The target was POP8 from Kluyveromyces, a protein subunit of ribonucleases P and MRP. Its site was a mostly helical surface with both hydrophobic and polar side chains.

Target sequence: MGKRFHEWYYFKVHATSQDLEKDEETKLDKITWLQIINSALKRSHGVFGEAIEYDILHNDGLDSIIKVNYIDRQVFSTAMTSYISSDELVGVPLVFMIEQQQGKLSDITVPDEDLLWFKKLVEFEEKEIVD

Starting minibinder, 82 residues: SEEEEFKKDIDEYLKSIDALIKEGDEKGEEILRQDVPLIFRYGKKKGISEETVKEMLEENMKNMSEKFQKLAERYIEEYLNQ

This is the structural model for those sequences.
């Protein structure tokens, strides 16, 4: 019997320079988010952070939705909340906040303008193994 | 060799965490708790058995503070007995 309740864990992560005007101008693409997350994991956990598998399900501006294995949720959380990015990424250092963490992707809240694509993302994630 | 690089990684890691624990930084204890399972999983990814990883951890922690040793022994035991 292979039920996988709580196999995955979902984070909504927000980045900020602590300067509202700079934040309004800043958008992080997926490659930049990958660099940030990999650096954060290595900063907190050394090379052992390379054992963490994660997937960026969505990114827009200074926000991202990230899926990790449930067993890695605390390792991931420690890494992101303790990390300060290099100012070479966007001209200023960024800090990161976990705005939401949920055992189900459907429990993450998104702005109204994102609801249609988010519902499709949830449907895809819930059907991923079947496909 | 993979084992010698792994021993080096463990040694560098343990020294940095023990420094935090000696300073009384509670983050050092929490990071150690999180990372003991992670070290075993990294070793498995490199083809190093849990018995070998345990021996490496136990050998290196002999050079660490008493508080570090007590915590590491507990977290290793919790991992191996889950």
């Amino acid at each position: 019997m292979g039920k996988r309740f709580h196999e995955w864990y979902y984070f909504k992560v927000h980045a900020t320079s602590q300067d509202l005007e700079k934040d309004e101008e800043t958008k992080l693409d997926k490659i930049t988010w990958l660099q940030i997350i990999n650096s954060a994991l290595k900063r907190s956990h050394g090379v052992f952070g390379e054992a963490i598998e994660y997937d960026i399900l969505h990114n827009d501006g200074l926000d991202s939705i990230i899926k990790v294995n449930y067993i890695d949720r605390q390792v991931f959380s420690t890494a992101m909340t303790s990390y300060i990015s290099s100012d070479e990424l966007v001209g200023v250092p960024l800090v990161f906040m976990i705005e939401q963490q949920q055992g189900k992707l459907s429990d993450i809240t998104v702005p109204d303008e994102d609801l249609l694509w988010f519902k499709k993302l949830v449907e895809f994630e819930e059907k991923e193994i079947v496909d | 060799s993979e084992e010698e690089e792994f021993k080096k990684d463990i040694d560098e890691y343990l020294k940095s965490i023990d420094a935090l624990i000696k300073e009384g930084d509670e983050k050092g204890e929490e990071i150690l708790r999180q990372d003991v399972p992670l070290i075993f999983r990294y070793g498995k990814k490199k083809g190093i058995s849990e018995e070998t990883v345990k021996e490496m951890l136990e050998e290196n922690m002999k050079n660490m503070s008493e508080k570090f040793q007590k915590l590491a022994e507990r977290y290793i035991e919790e991992y191996l007995n889950q």

One side of the site comprised target residues S44, H45, G46, V47, F48 and I52, and the other I71, D72, Q74, V75 and T78. The binder faced it with helices 1 and 2. All structures and shifts in binding here came from computation, not experiment. Each step made replacements in the best design so far, and they were carried forward only if the variant came out ahead.

Step 1 combined D9K in helix 1 with L38K in helix 2. D9 had rested on target V47 and F48, while L38 sat among target H45, F48, I52 and V75. Predicted affinity was far lower, and the binder could not be placed reliably. Putting a charge into the largely hydrophobic surroundings of L38 was a likely cause, although D9K may have contributed.

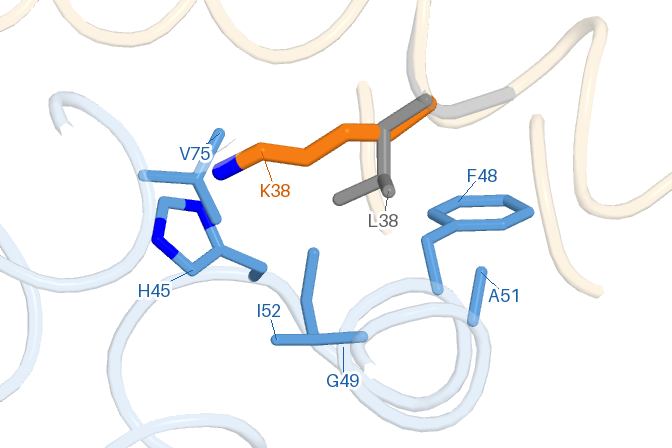
L38K overlaid on the earlier pose near target H45, F48, I52 and V75, with the old side chain gray, the new one orange and target residues blue. In every panel, a dashed line is a polar contact in that particular model; the description keeps to bonds found in a majority of the models.

Step 2 made R41V and K45E in helix 2. R41 had formed a salt bridge with target D72 and leaned on I71, and binder K45 had hydrogen-bonded to the backbone of target E50. The pair came out far behind in the prediction, with no dependable binding mode. Losing positive charges and adding a negative one beside acidic target residues probably hurt.

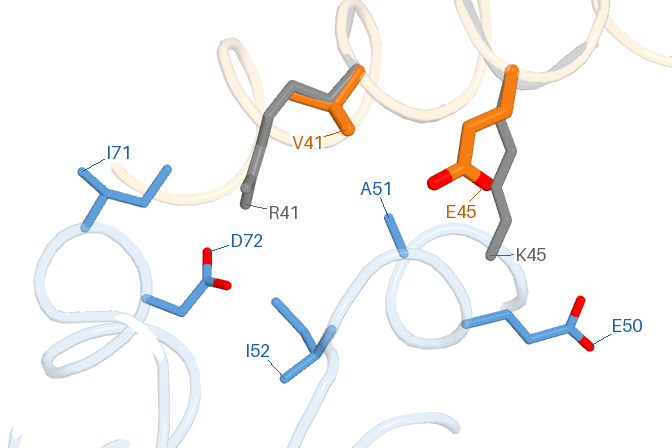
R41V and K45E overlaid on the earlier pose near target E50, I71 and D72.

Step 3 paired I31Q with R41H. I31, in helix 2, had only grazed target S44 and T78, while R41 held the bridge to target D72. This was predicted to be very damaging, and the complex was uncertain. Histidine, shorter than arginine and mostly neutral, was probably a poor partner for the aspartate.

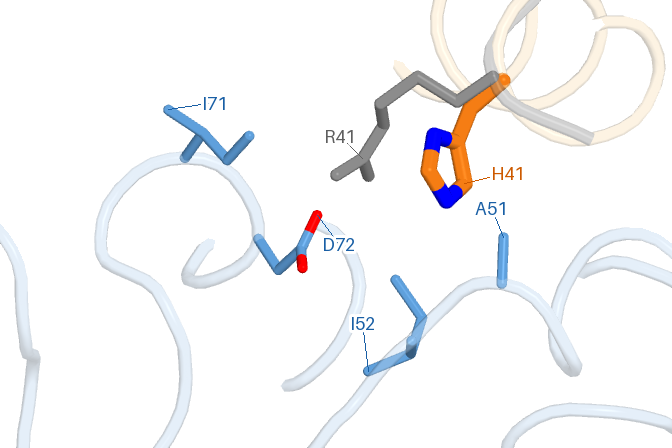
R41H overlaid on the earlier pose near target I52, I71 and D72.

Step 4 brought D9V, R33I, L38E and K45I together. R33, in helix 2, had hydrogen-bonded to target Q74, D9 and L38 had both touched target F48, and K45 had reached the target's E50 backbone. Predicted affinity was much lower, and no trustworthy arrangement emerged. Burying glutamate at position 38 would be costly, but the other replacements prevented assigning blame.

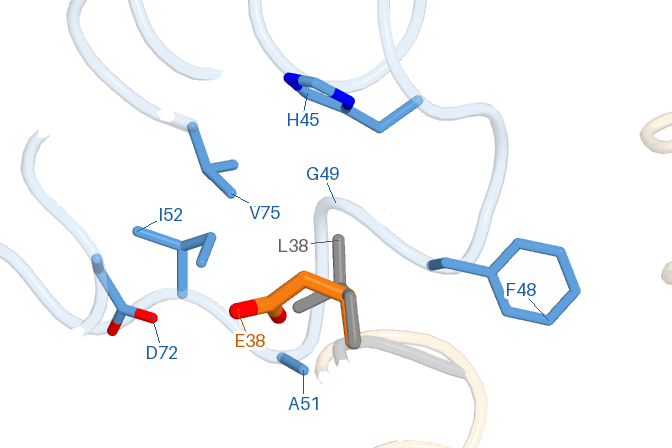
L38E overlaid on the earlier pose among target H45, F48, I52 and V75.

Step 5 tried R33T and D35H. R33 had bonded to target Q74, and D35, also in helix 2, had lain against target H45 and hydrogen-bonded to it. In the prediction the variant fell far behind. Its placement was unreliable, perhaps because both polar links were disturbed at once.

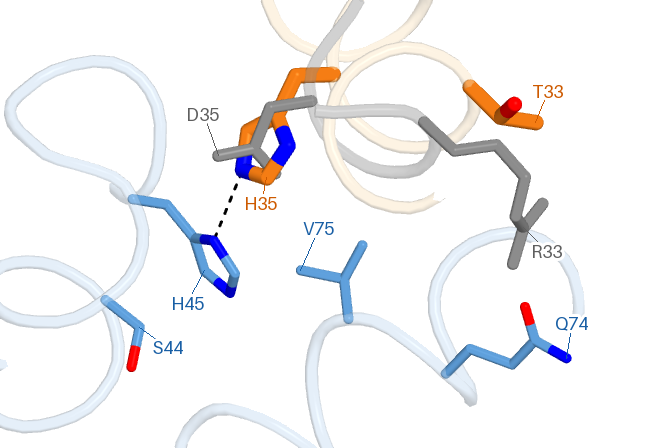
D35H and R33T with target S44, H45, Q74 and V75.

In step 6, L38R replaced the leucine lying between target F48 and V75, and R41E replaced the partner of target D72. The combination was predicted to be severely damaging. No credible complex was obtained, plausibly because one charge entered a hydrophobic patch and the other faced a like charge.

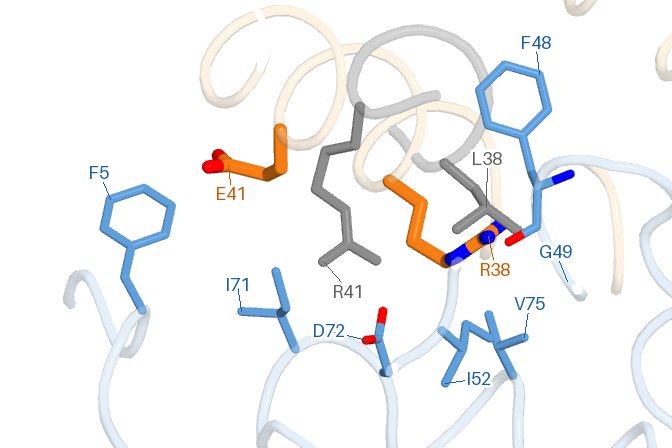
L38R and R41E with target F48, I52, D72 and V75.

Step 7 used D35E and K45R, at the positions bonded to target H45 and the target's E50 backbone. Predicted affinity dropped sharply, leaving the binding geometry in doubt. Both charges were conserved, so the larger side chains may have fitted poorly, but there were no reliable contacts to check.

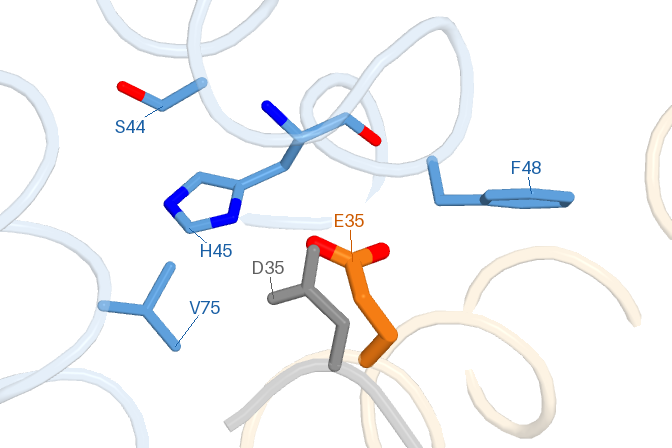
D35E with target S44, H45, F48 and V75.

Step 8 introduced F6Y and Q34R. F6, in helix 1, had touched target F48, while Q34, in helix 2, lay across target Q74 and V75 and hydrogen-bonded to T78. The design came out far behind in the prediction and had no convincing placement. Glutamine both donates and accepts hydrogen bonds, a role the longer, donor-only arginine may have been unable to fill.

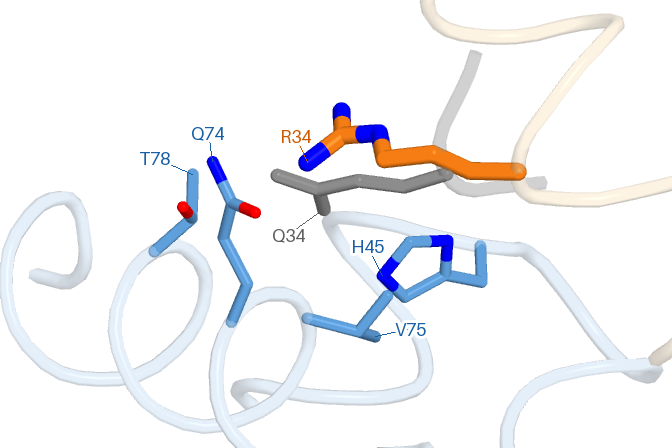
Q34R with target H45, Q74, V75 and T78.

Step 9 made K15A and I31L. K15, in helix 1, had no lasting contact with the target, and I31 had brushed target S44 and T78. Predicted affinity was higher, so both were carried forward. A15 remained out of contact, while L31 lightly touched the same residues plus target H45. Leucine's shape may have suited this edge better, and both new residues favor helices, but the contacts explained little.

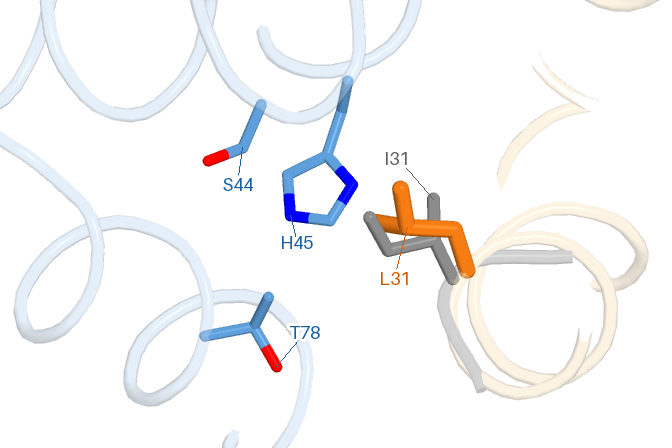
I31L with target S44, H45 and T78.

Step 10 combined L31F and D35E, where L31 had skimmed target S44, H45 and T78, and D35 had bonded to target H45. The prediction put this variant far behind. E35 kept the hydrogen bond, but F31 grazed only target S44, binder L38 lost target F48, and binder Y42 lost target A51. Extra bulk may have kept helix 2 from seating closely.

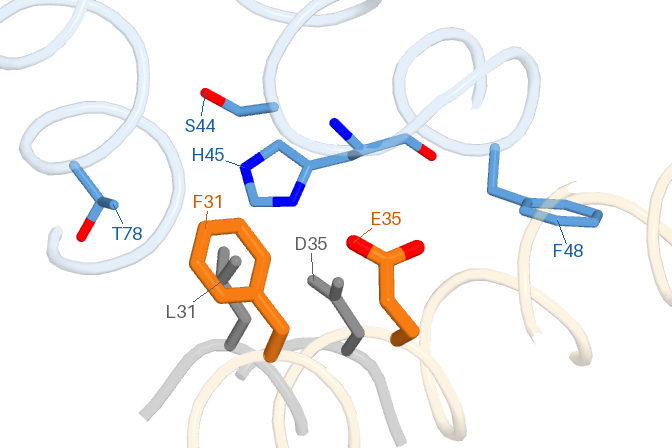
D35E and L31F with target S44, H45, F48 and T78.

Step 11 tried Y13A and Q34N. In the best design so far, Y13 of helix 1 hydrogen-bonded to the backbone of target S44 and covered H45, G46 and F48, while Q34 engaged target Q74, V75 and T78. Predicted affinity was far lower. A13 retained only target F48 and N34 only target V75, and contacts made by binder R33, D35 and L38 also disappeared. Both side chains were apparently too short for their former hydrogen bonds.

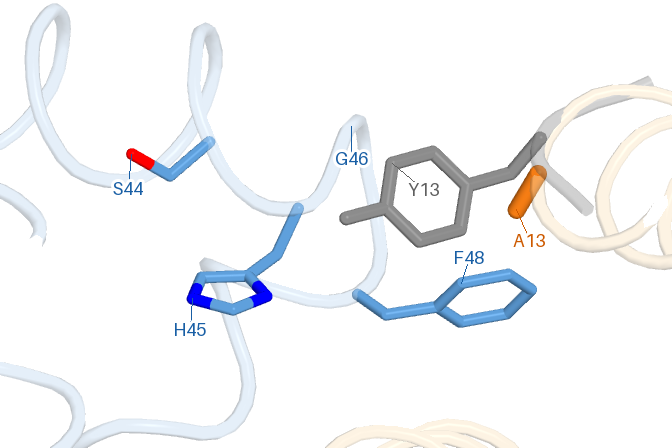
Y13A with target S44, H45, G46 and F48.

Step 12 made D35T and Y42A in helix 2. D35 had bonded to target H45, and Y42 had lain on target F48 and A51. Together they were predicted to be advantageous and were kept. T35 and A42 both touched target F48, binder L31 settled against target H45, binder Q34 gained a hydrogen bond to that histidine, and binder L38 gained contact with target V75. Binder D9, R41 and K45 gave up some packing. Smaller side chains may have let helix 2 fit more snugly, though neither replacement was tested alone.

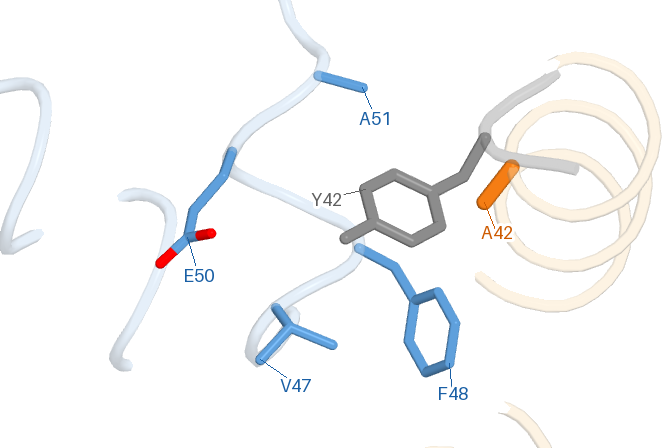
Y42A with target V47, F48, E50 and A51.

Step 13 paired R33L, at the residue bonded to target Q74, with A42V, at a residue touching target F48. The variant came out behind in the prediction. L33 made no persistent contact, V42 stayed on F48, and the binder shifted. Its Y13 traded the bond to target S44 for one to H45, and its E30 formed a salt bridge with target R73. These gains apparently did not offset the lost hydrogen bonds.

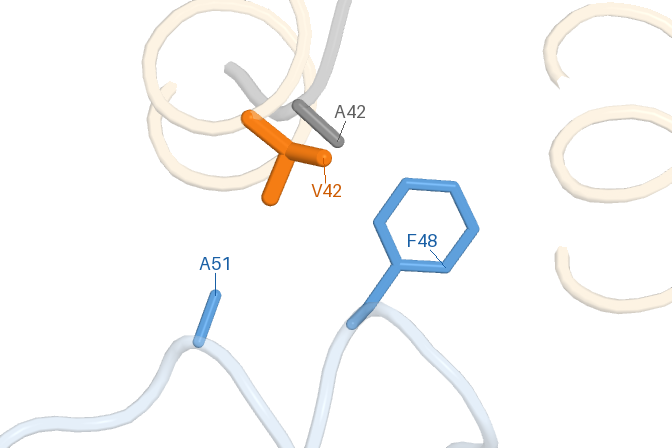
A42V with target F48 and A51.

Step 14 introduced D9E, Y13H, L31K and R41Q. On the target, D9 had touched V47, Y13 had covered S44 through G46 plus F48, L31 had met S44 and H45, and R41 had paired with D72. Predicted affinity was much lower, with no well-defined complex. Losing the salt bridge while altering the packing around target H45 may have been too disruptive.

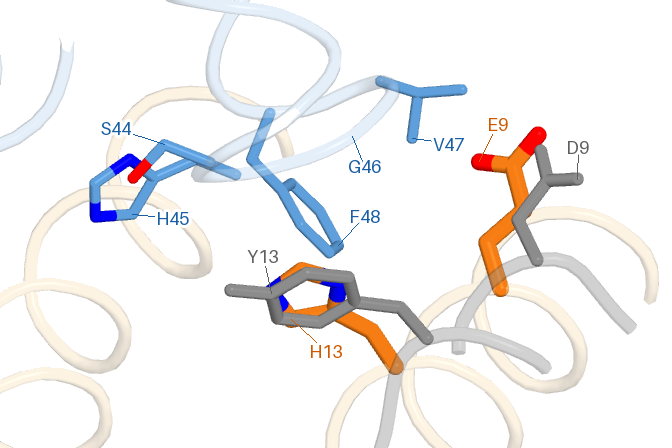
Y13H and D9E with target S44, H45, G46, V47 and F48.

Step 15 made Y13F and R41F, at the residues bonded to the target's S44 backbone and D72 side chain. The pair was predicted to be highly damaging, and the binder's position was unresolved. Phenylalanine has neither tyrosine's hydroxyl nor arginine's charge, which suggested that hydrophobic bulk could not replace these polar links.

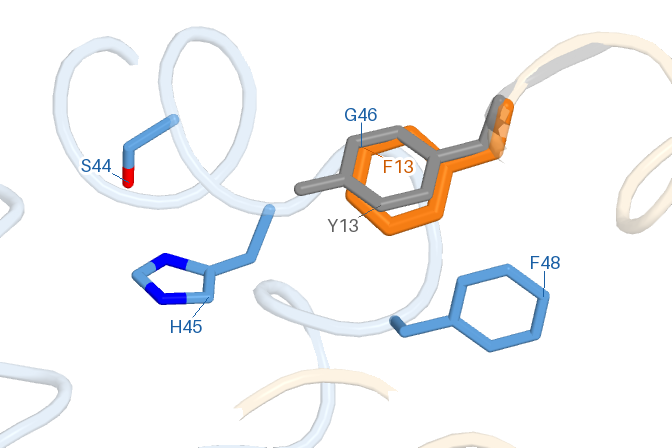
Y13F overlaid on the earlier pose near target S44, H45, G46 and F48.

Step 16 combined F6Y, Q34R, L38F and I39S. Binder F6, L38 and I39 had surrounded target F48, and Q34 had hydrogen-bonded to target H45 and T78. This design trailed far behind in the prediction, without a reliable binding mode. Larger rings may have crowded F48 while serine removed hydrophobic cover, and arginine may again have been unsuitable at position 34.

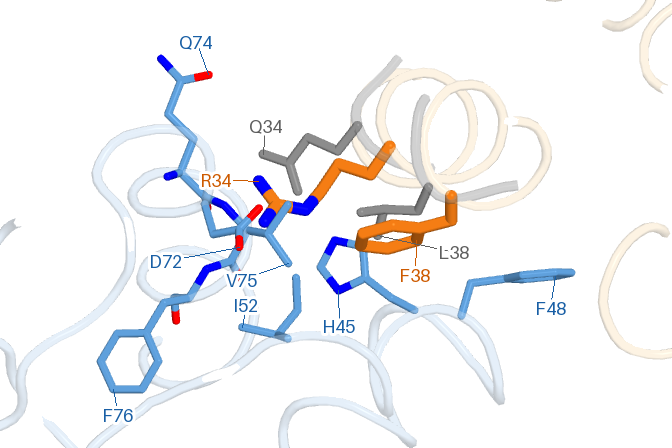
L38F and Q34R overlaid on the earlier pose near target H45, F48, Q74 and V75.

Step 17 tried D9S and R33M, where D9 had touched target V47 and R33 had bonded to target Q74. Predicted affinity fell steeply. S9 touched target F48 instead, and M33 found no stable partner. As in step 13, binder Y13 switched its hydrogen bond from target S44 to H45. Both variants lacked R33, hinting that it helped orient the binder.

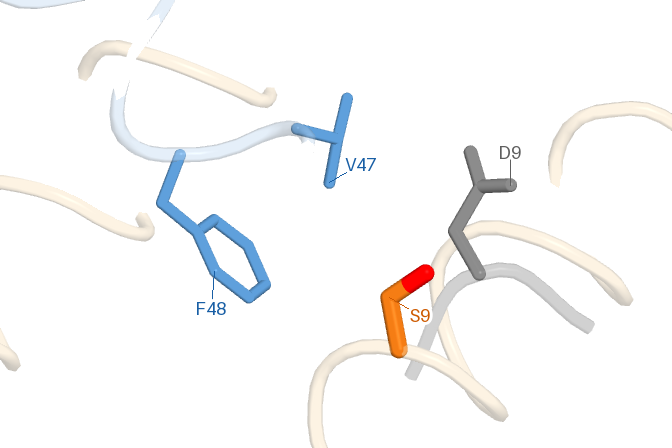
D9S with target V47 and F48.

Step 18 made F6L, Y13Q, K22A and K70E. F6 had rested on target F48, and Y13 had bonded to the target's S44 backbone, while K22 in helix 1 and K70 in helix 4 had no regular target partners. Predicted affinity was higher, and all four were carried forward. L6 still touched F48, and A22 and E70 stayed off the interface. Q13 hydrogen-bonded to the backbones of both target S44 and G46 while lying against H45 and F48. Binder D9 regained target F48, whereas binder I10 and T35 lost their packing on it. The added backbone bond was a plausible source of the gain, though it was not isolated.

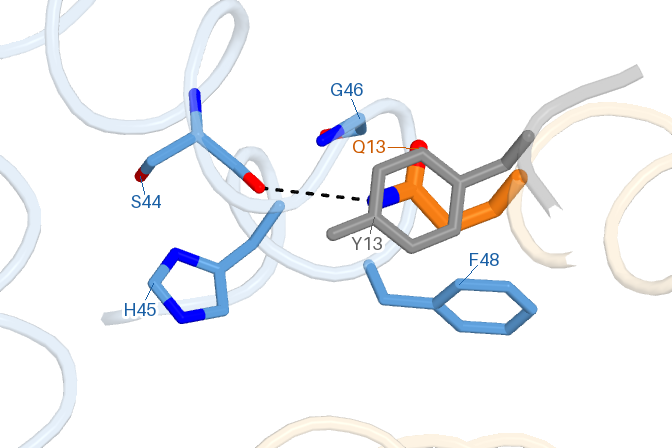
Y13Q with target S44, H45, G46 and F48.

Step 19 paired I10T with Q13M in helix 1. I10 had only brushed target F48, and Q13 had held the target's S44 and G46 backbone. The replacements were predicted to be strongly damaging. T10 still grazed F48 and M13 still lay on target H45 and F48, but the backbone bonds were gone. Methionine is close to glutamine in size, so the missing amide was the likely problem.

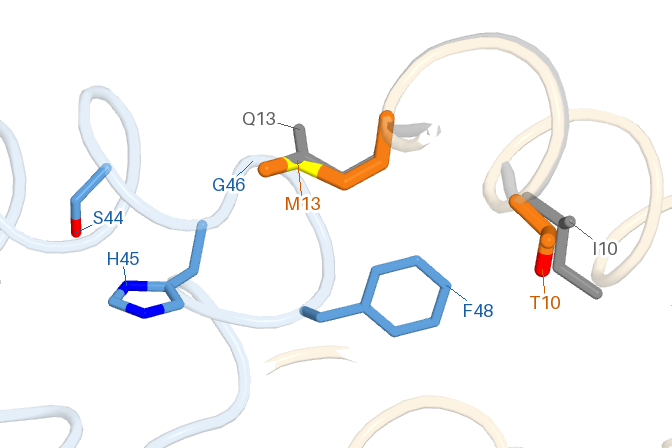
Q13M and I10T with target S44, H45, G46 and F48.

The best design overall came from step 18 and carried F6L, Y13Q, K15A, K22A, I31L, D35T, Y42A and K70E. Its predicted affinity was far higher than that of the start, and its interface was modelled with confidence.

Final sequence: SEEEELKKDIDEQLASIDALIAEGDEKGEELLRQTVPLIFRAGKKKGISEETVKEMLEENMKNMSEKFQELAERYIEEYLNQ

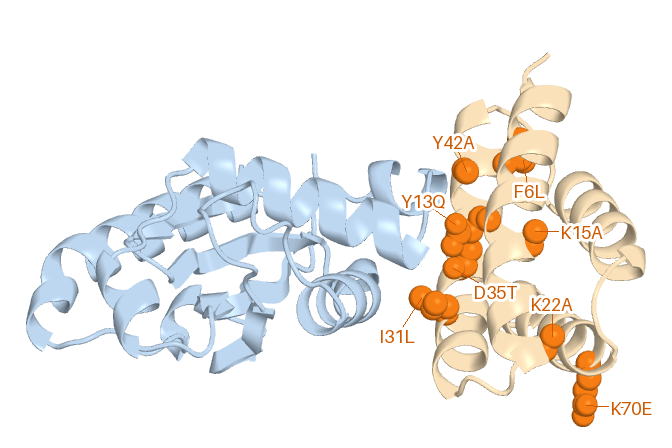
The whole final complex, with the target pale blue, the binder pale orange and side chains that differ from the start as orange spheres.

For this target, the predictions favored a compact hydrophobic cradle around its F48, built from binder L6, L38, I39 and A42, with D9 alongside on target V47 and F48. Binder L38 also reached target H45 and V75, and L31 covered target S44 and H45. Around that core they favored polar side chains with enough reach: Q13 for the target's S44 and G46 backbone, Q34 for target H45, T78 and the Q74 backbone, R33 for target Q74, and R41 for target D72. The small pair of threonine at binder position 35 and alanine at 42 was also preferred.

The predictions argued against charge or extra bulk at binder position 38, large side chains at 35, nonpolar residues at 13, and giving up Q34, R33 or R41. Because every step changed several residues, these preferences were inferred from combinations and were best supported where a pattern recurred.